The starting design is a helical minibinder of 69 residues, modelled against a transcription regulator containing HTH domain-like protein from Gammaproteobacteria.

Starting design: MSEEEEEEEEEEVMEKVAKEIEELRKNSDYSPGEIYNQALVLGQMNGLDEDEVFEILEEVLKRREDEES

Target: MLTTEYRKVADSFSHFSQAAHRFIHIRNKRDYQKTLDLIEELMTEAEDSRLDPLNDLIKILAGAVEEYESKQDKMVQFHKEAEGIDPGVSALRLLMEQHALGASGLREEIGSKSLVSMILSGQRSLTKEHIAKLSGRFGVSPAVFFGADLTNRCR

Folding the sequences together gives this model.
Amino acid sequence: MLTTEYRKVADSFSHFSQAAHRFIHIRNKRDYQKTLDLIEELMTEAEDSRLDPLNDLIKILAGAVEEYESKQDKMVQFHKEAEGIDPGVSALRLLMEQHALGASGLREEIGSKSLVSMILSGQRSLTKEHIAKLSGRFGVSPAVFFGADLTNRCR
Amino acid sequence: MSEEEEEEEEEEVMEKVAKEIEELRKNSDYSPGEIYNQALVLGQMNGLDEDEVFEILEEVLKRREDEES
Repeated sequence: MLTTEYRKVADSFSHFSQAAHRFIHIRNKRDYQKTLDLIEELMTEAEDSRLDPLNDLIKILAGAVEEYESKQDKMVQFHKEAEGIDPGVSALRLLMEQHALGASGLREEIGSKSLVSMILSGQRSLTKEHIAKLSGRFGVSPAVFFGADLTNRCR
Repeated sequence: MSEEEEEEEEEEVMEKVAKEIEELRKNSDYSPGEIYNQALVLGQMNGLDEDEVFEILEEVLKRREDEES
């Protein structure tokens, strides 16, 4: 239960958040750029004084920017962790597990149990024909077998 | 759809995907890279973008480290 003083702080923040939520909760590059633009404008207008509240706003926005940039750095690290792992094989494993299928359950789409095992181990690659049949059987876009576009994080 | 309804629907989808990723983590010896790849597939199947999938994955893997350390 909030005291009257704390209620005023919470209410003021709620009003601020209504106007500013996408600047402080950066979800994508578009939000990121808009927040950078706002920071630049505020820096032009803010007085060089610790008493000017625009400087506190700049700090809040800079924190949101730093959080987004840190998230992007971590995403690069995850992509590095996935280097050398065939995204098509990852999708195949997921689909087999979701449907409780072993290697013998894919004769129509891939072929022999031996071939499926070689694909799962990385000794053979999924072909376009395999992907088309798997996509048709499981009702998924063929795109799931090709992974994320690591070269274009901007969307 | 209202903006409020879109946010609620999005949260429900994110919770669904988070449970699926958590089950994947608990029931396998997959490397972090393999889990990441499968999480992206799950997200794509559910209409989530890479940023949303990463947010879920970071929480799931962070919890795994706490439990194992």

All structures and outcomes here are computed, and none is measured.

The binder's second helix lies along the target. Its Glu34 forms a salt bridge with target Arg93 and, like binder Asn37, hydrogen-bonds to target Ser90. Binder Gln38, Val41 and Leu42 gather around target Leu94, while binder Gln44 and Met45 reach target Val144 and Val140. Target Phe78 meets binder Tyr36 and, from the third helix, Phe54, Leu57 and Leu61. Each candidate makes substitutions in the parent sequence, meaning the best binder design so far, and is compared with it.

As a result of p.Glu34Val+p.Leu42Ile+p.Phe54Tyr+p.Leu57Arg, predicted affinity decreases sharply. The candidate cannot be placed reliably, so its contacts are unknown. It removes the carboxylate that engages target Ser90 and Arg93 and puts a charge where leucine meets target Phe78. Either could be costly, but no substitution can be singled out.

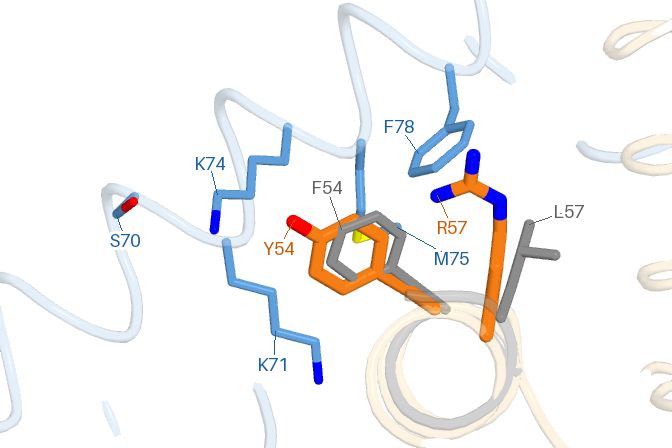
Substitutions p.Phe54Tyr+p.Leu57Arg, laid onto the earlier pose near target Lys74, Met75 and Phe78, with old side chains gray, new ones orange and target residues blue. Each close-up shows one of several predicted models, with close polar atoms joined by dashes; the description keeps to bonds found in a majority of the models.

With p.Glu34Arg alone, much of the predicted affinity toward the target is lost. Again no dependable pose emerges. Glutamate pairs with target Arg93, so an arginine in its place plausibly turns attraction into repulsion.

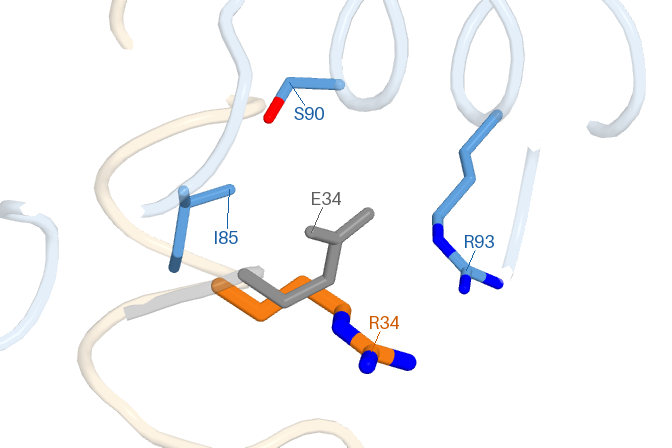
Substitution p.Glu34Arg with target Ile85, Ser90 and Arg93.

Placing p.Glu34Phe on the binder sends predicted binding far down against the parent sequence. The pose is uncertain here too. Phenylalanine is neutral, which suggests that repulsion is not the whole story and that the glutamate's bonds to target Ser90 and Arg93 matter in themselves.

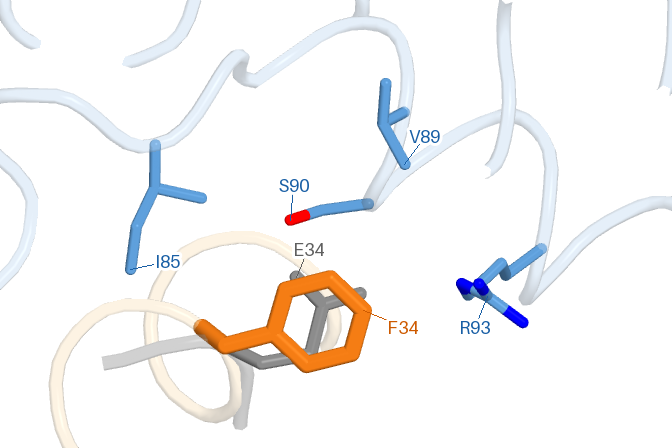
Substitution p.Glu34Phe with target Ile85, Val89, Ser90 and Arg93.

Of the parent sequence and the p.Ser31Asn+p.Asn37Glu+p.Gln38Glu+p.Phe54Tyr candidate, the better predicted binder is the parent, by far. In the parent, the neutral amides of Asn37 and Gln38 lie against target Ser90. Partly burying acids there may be expensive, but without a trustworthy pose the cause stays open.

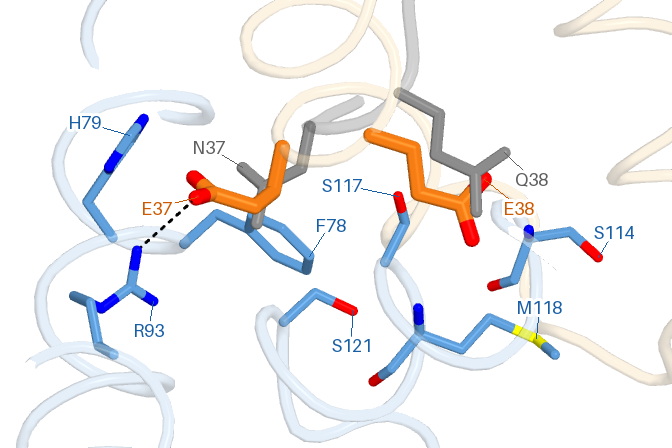
Substitutions p.Asn37Glu+p.Gln38Glu, with target residues including Phe78, His79 and Arg93.

Scoring p.Gln38Lys suggests much poorer binding to the target. Glutamine rests against target Ser90 and Leu94. Lysine keeps Leu94 and forms a salt bridge with target Glu97, but leaves Ser90 and brings its positive charge close to target Arg93. The poorer local fit apparently outweighs that bridge and others gained by the binder's first helix.

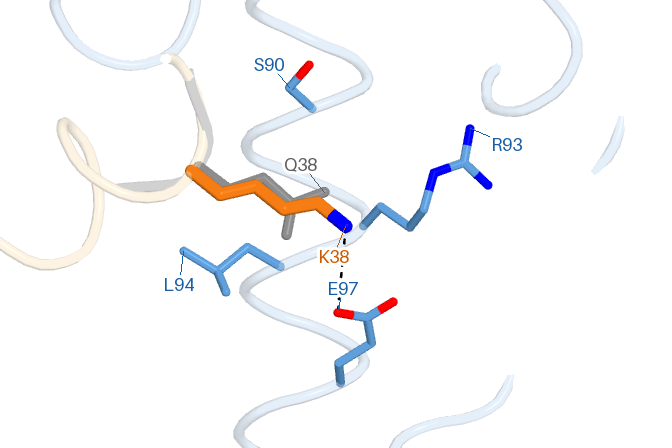
Substitution p.Gln38Lys with target Ser90, Arg93, Leu94 and Glu97.

As a result of p.Phe54Leu, predicted affinity roughly holds. Leucine gives up target Lys74 but still touches target Lys71, Met75 and Phe78, so an aromatic ring seems unnecessary for covering this patch. The parent sequence stays as it is.

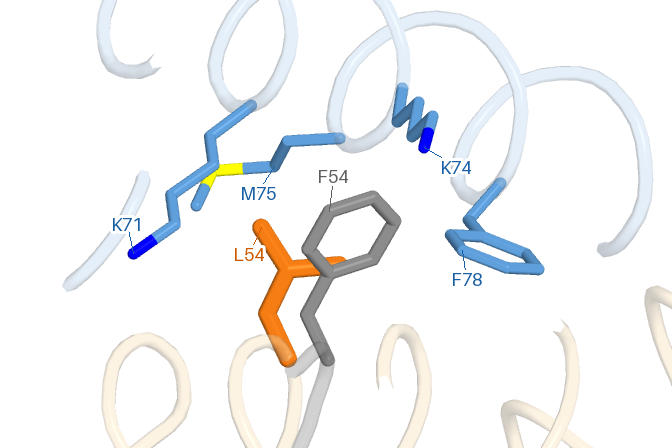
Substitution p.Phe54Leu with target Lys71, Lys74, Met75 and Phe78.

Through p.Asp51Met, predicted affinity toward the target is gained. Aspartate only grazes target Arg27, Gln72 and Met75, whereas methionine settles against target Tyr68, Lys71, Gln72 and Met75. A longer, nonpolar side chain probably suits the ring and carbon-rich side chains here, and it avoids the cost of stripping water from a carboxylate. Elsewhere, binder Glu7 and Glu10 gain salt bridges to target Arg22 and Arg27, and binder Phe54 loses target Lys71. This candidate becomes the parent sequence.

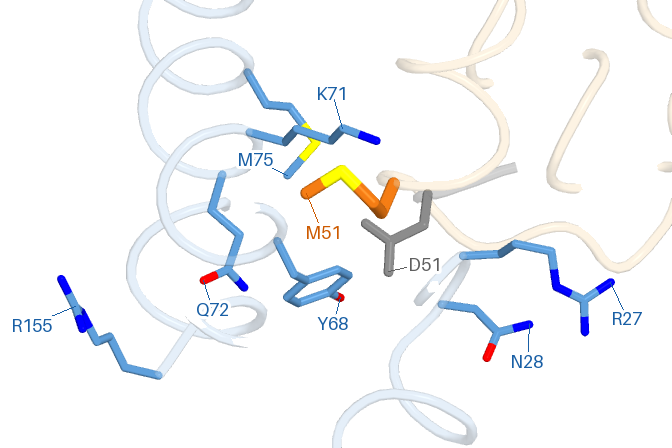
Substitution p.Asp51Met, with target residues including Tyr68, Lys71, Gln72 and Met75.

With p.Tyr36Ile on the binder, predicted binding is about flat against the parent sequence. Isoleucine keeps target Phe78 and trades target His79 for Glu81 and Ala82, while binder Asn37 gains a hydrogen bond to the backbone of target Ile85. The exchange appears even and is not carried forward.

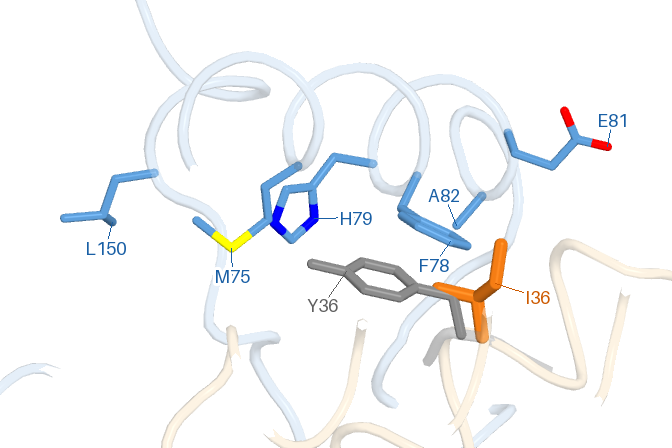
Substitution p.Tyr36Ile, with target residues including Phe78, His79, Glu81 and Ala82.

Between the parent sequence and the p.Tyr30Trp candidate, the better binder is predicted to be the parent. Tryptophan in this binder loop leans on target Arg93, which tyrosine only brushes, and binder Leu24 picks up target Leu94. The salt bridge from binder Glu7 to target Arg22 disappears, though the contacts do not clearly explain the decline.

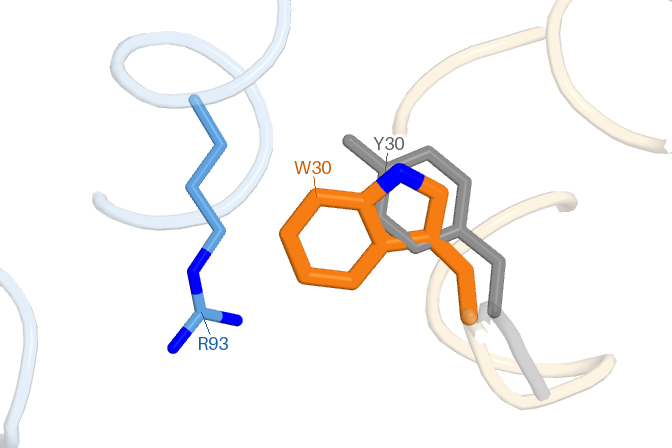
Substitution p.Tyr30Trp with target Arg93.

Scoring p.Glu20Leu suggests essentially unchanged binding to the target. Both side chains merely skim target Gln98 from the binder's first helix, probably too lightly for their chemistry to matter. The binder keeps Glu20.

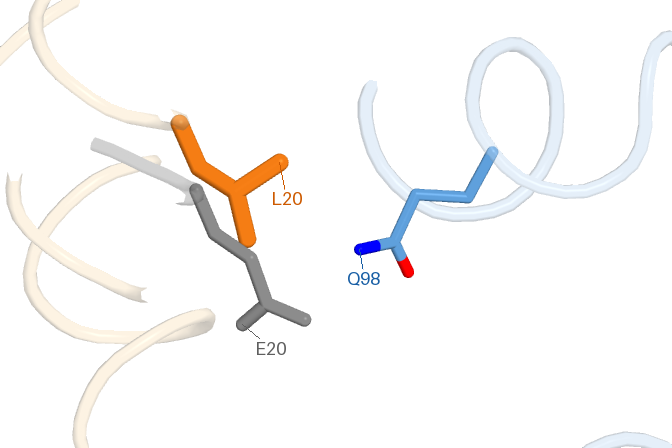
Substitution p.Glu20Leu with target Gln98.

As a result of p.Glu34Phe+p.Tyr36Phe+p.Asp49Ser+p.Leu57Phe, computed affinity decreases steeply. Binder Phe34 lies against target Ile85, without the glutamate's bonds to target Ser90 and Arg93. The other new rings both maintain contact with target Phe78, and the hydrogen bond from binder position 49 moves from the backbone of target Lys29 to that of Arg27. Since p.Glu34Phe is damaging alone in the starting design, it is the leading suspect.

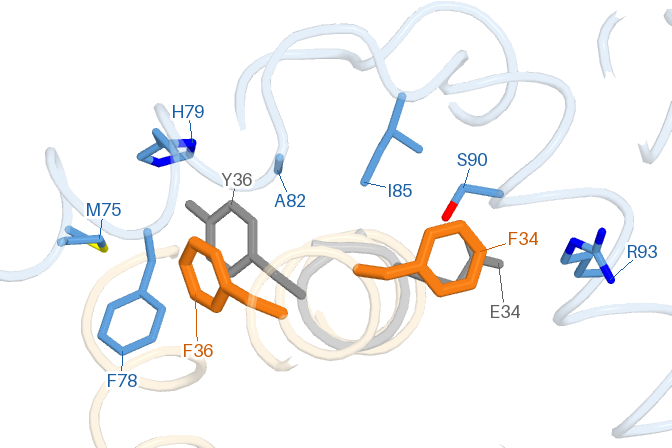
Substitutions p.Glu34Phe+p.Tyr36Phe, with target residues including Phe78, Ile85, Ser90 and Arg93.

As a result of p.Gln44Met+p.Asp49Glu+p.Phe54Val+p.Glu58Leu, modelled affinity toward the target is gained. Binder Met44 keeps target Val144 and adds Ala143. Binder Leu58 lies against target Lys74 and Phe78, where glutamate hardly reaches Lys74, and the smaller binder Val54 gives up that lysine while holding target Met75 and Phe78. Binder Glu49 preserves the hydrogen bond to the backbone of target Lys29 but leaves target Asn28, and binder Glu50 gains a hydrogen bond to target His79. Wider nonpolar coverage is a reasonable explanation, although the credit belongs to the set. All four substitutions join Met51 in the parent sequence.

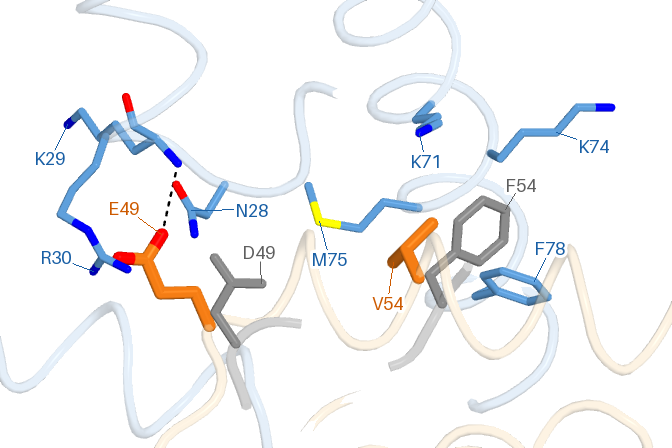
Substitutions p.Asp49Glu+p.Phe54Val, with target residues including Asn28, Lys29, Met75 and Phe78.

Putting p.Glu6His+p.Glu34Ser+p.Glu49Ile+p.Glu50His on the binder takes expected binding far below that of the parent sequence. Binder Ser34 scarcely reaches target Ser90 and offers no charge to target Arg93. Binder Ile49 and His50 still touch the target, but the hydrogen bonds to its Lys29 backbone and His79 are gone, and binder His6 finds no stable partner. The missing polar bonds probably add up.

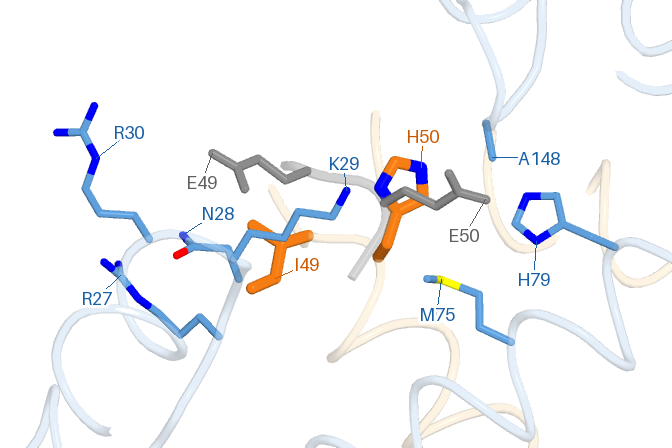
Substitutions p.Glu49Ile+p.Glu50His, with target residues including Arg27, Lys29, Met75 and His79.

Of the parent sequence and the p.Glu11Thr+p.Glu34Lys+p.Asn37Ala+p.Glu52Ile candidate, the parent is by a wide margin the better predicted binder. Each substitution removes a polar link to the target: position 11 to its Arg27, position 34 to its Ser90 and Arg93, position 37 to its Ser90, and position 52 to its Asn28. Losing binder Glu34 could be enough, so the cost of the others remains unknown.

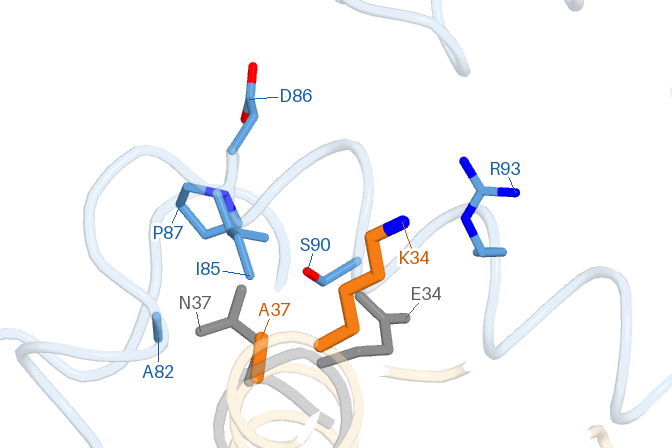
Substitutions p.Glu34Lys+p.Asn37Ala, with target residues including Ile85, Ser90 and Arg93.

Scoring p.Glu50Met predicts little change in binding. Methionine stays on target Met75 and adds target Ala148, at the price of the hydrogen bond to target His79. The added nonpolar contact may offset that loss, and the parent sequence retains Glu50.

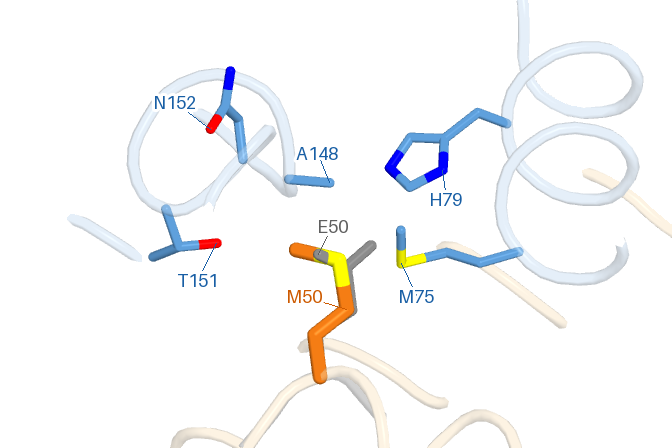
Substitution p.Glu50Met, with target residues including Met75, His79 and Ala148.

After p.Glu6Leu, computed affinity more or less holds. The glutamate is only at the fringe of target Arg22 and leucine makes no lasting contact, so there seems little to lose or gain. The substitution is not kept.

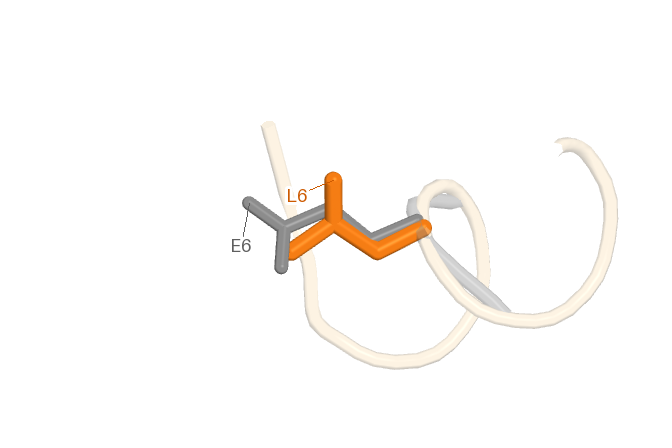
Substitution p.Glu6Leu, with the old binder laid onto the new pose and no target residue near enough to draw.

As a result of p.Leu42Met, predicted affinity toward the target is neither appreciably gained nor lost. Both side chains rest on target Leu94, which appears to accept a branched or an unbranched nonpolar partner. The binder keeps Leu42.

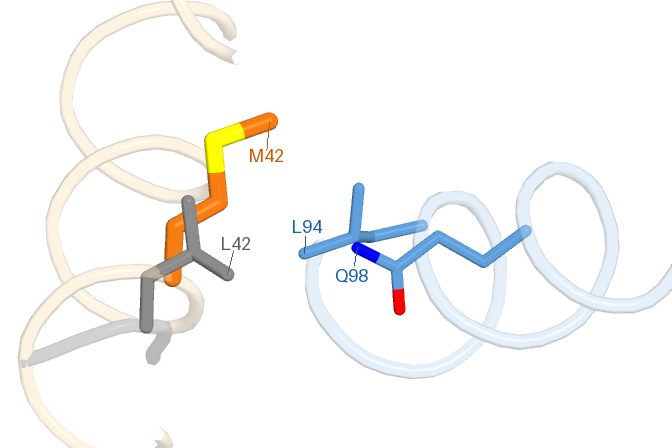
Substitution p.Leu42Met with target Leu94 and Gln98.

With p.Glu6Thr+p.Glu7Arg+p.Gln38Leu+p.Met45Asp on the binder, predicted binding is far down against the parent sequence. Binder Arg7 hydrogen-bonds to target His21 in place of the salt bridge to target Arg22, and binder Asp45 abandons the nonpolar contact with target Val140. Binder Leu38 keeps target Leu94 but shifts from target Ser90 to Ala91, while binder Thr6 has no steady partner. Although unchanged, binder Glu34 and Asn37 both lose their hydrogen bonds to target Ser90. That disruption may contribute, but it cannot be traced to one substitution.

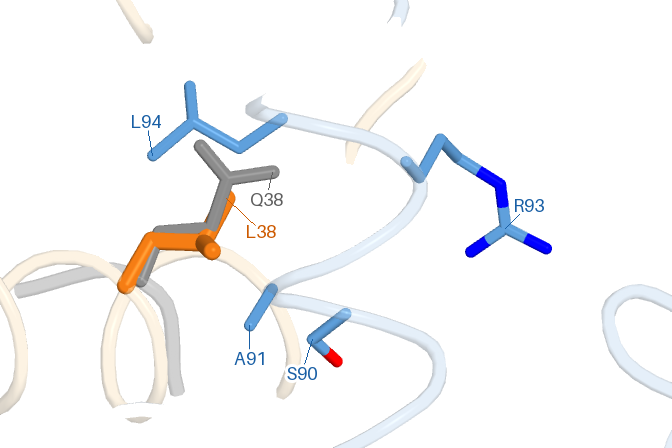
Substitution p.Gln38Leu with target Ser90, Ala91, Arg93 and Leu94.

The best design overall carries p.Gln44Met+p.Asp49Glu+p.Asp51Met+p.Phe54Val+p.Glu58Leu. It is predicted to bind better than the starting design, and its interface is modelled with confidence.

Final sequence: MSEEEEEEEEEEVMEKVAKEIEELRKNSDYSPGEIYNQALVLGMMNGLEEMEVVEILLEVLKRREDEES

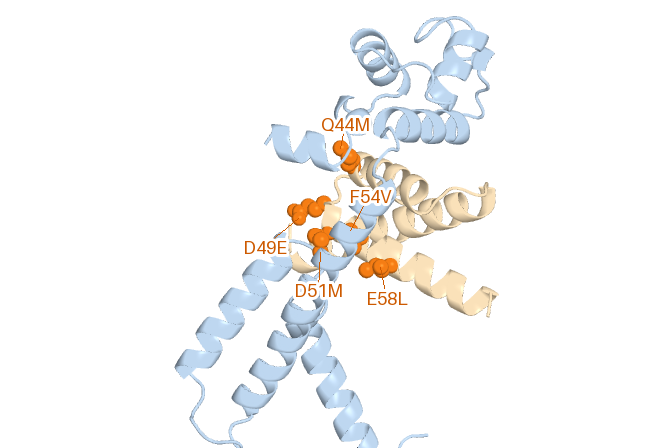
The whole final complex, with the target pale blue, the binder pale orange and side chains that differ from the start as orange spheres.

The predictions favor a binder with a polar anchor at target Ser90 and Arg93. Binder Glu34 has the firmest support, since every candidate that replaces it fares far worse, including those that change nothing else. The neutral amides of binder Asn37 and Gln38 also look worth keeping, though only p.Gln38Lys tests either alone.

Beyond that anchor, they favor nonpolar coverage. Binder Met51, against target Tyr68, Lys71, Gln72 and Met75, is the one gain attributable to a single substitution. Binder Val41, Leu42, Met44 and Met45 cover the surface around target Leu94, Val140 and Val144, while binder Tyr36, Val54, Leu57, Leu58 and Leu61 surround target Phe78. Binder positions 36, 42 and 54 each tolerate another hydrophobic shape. Glutamates on the binder's first helix complement target Arg22, Arg27 and Lys34, although the worth of each bridge is untested, and leucine at binder position 6 or 20 makes little difference.

The predictions argue against replacing binder Glu34, placing lysine at binder position 38 near target Arg93, or enlarging binder Tyr30 to tryptophan. More tentatively, since the evidence comes only from combined substitutions, they discourage acids at binder positions 37 and 38 and charges at the nonpolar positions 45 and 57.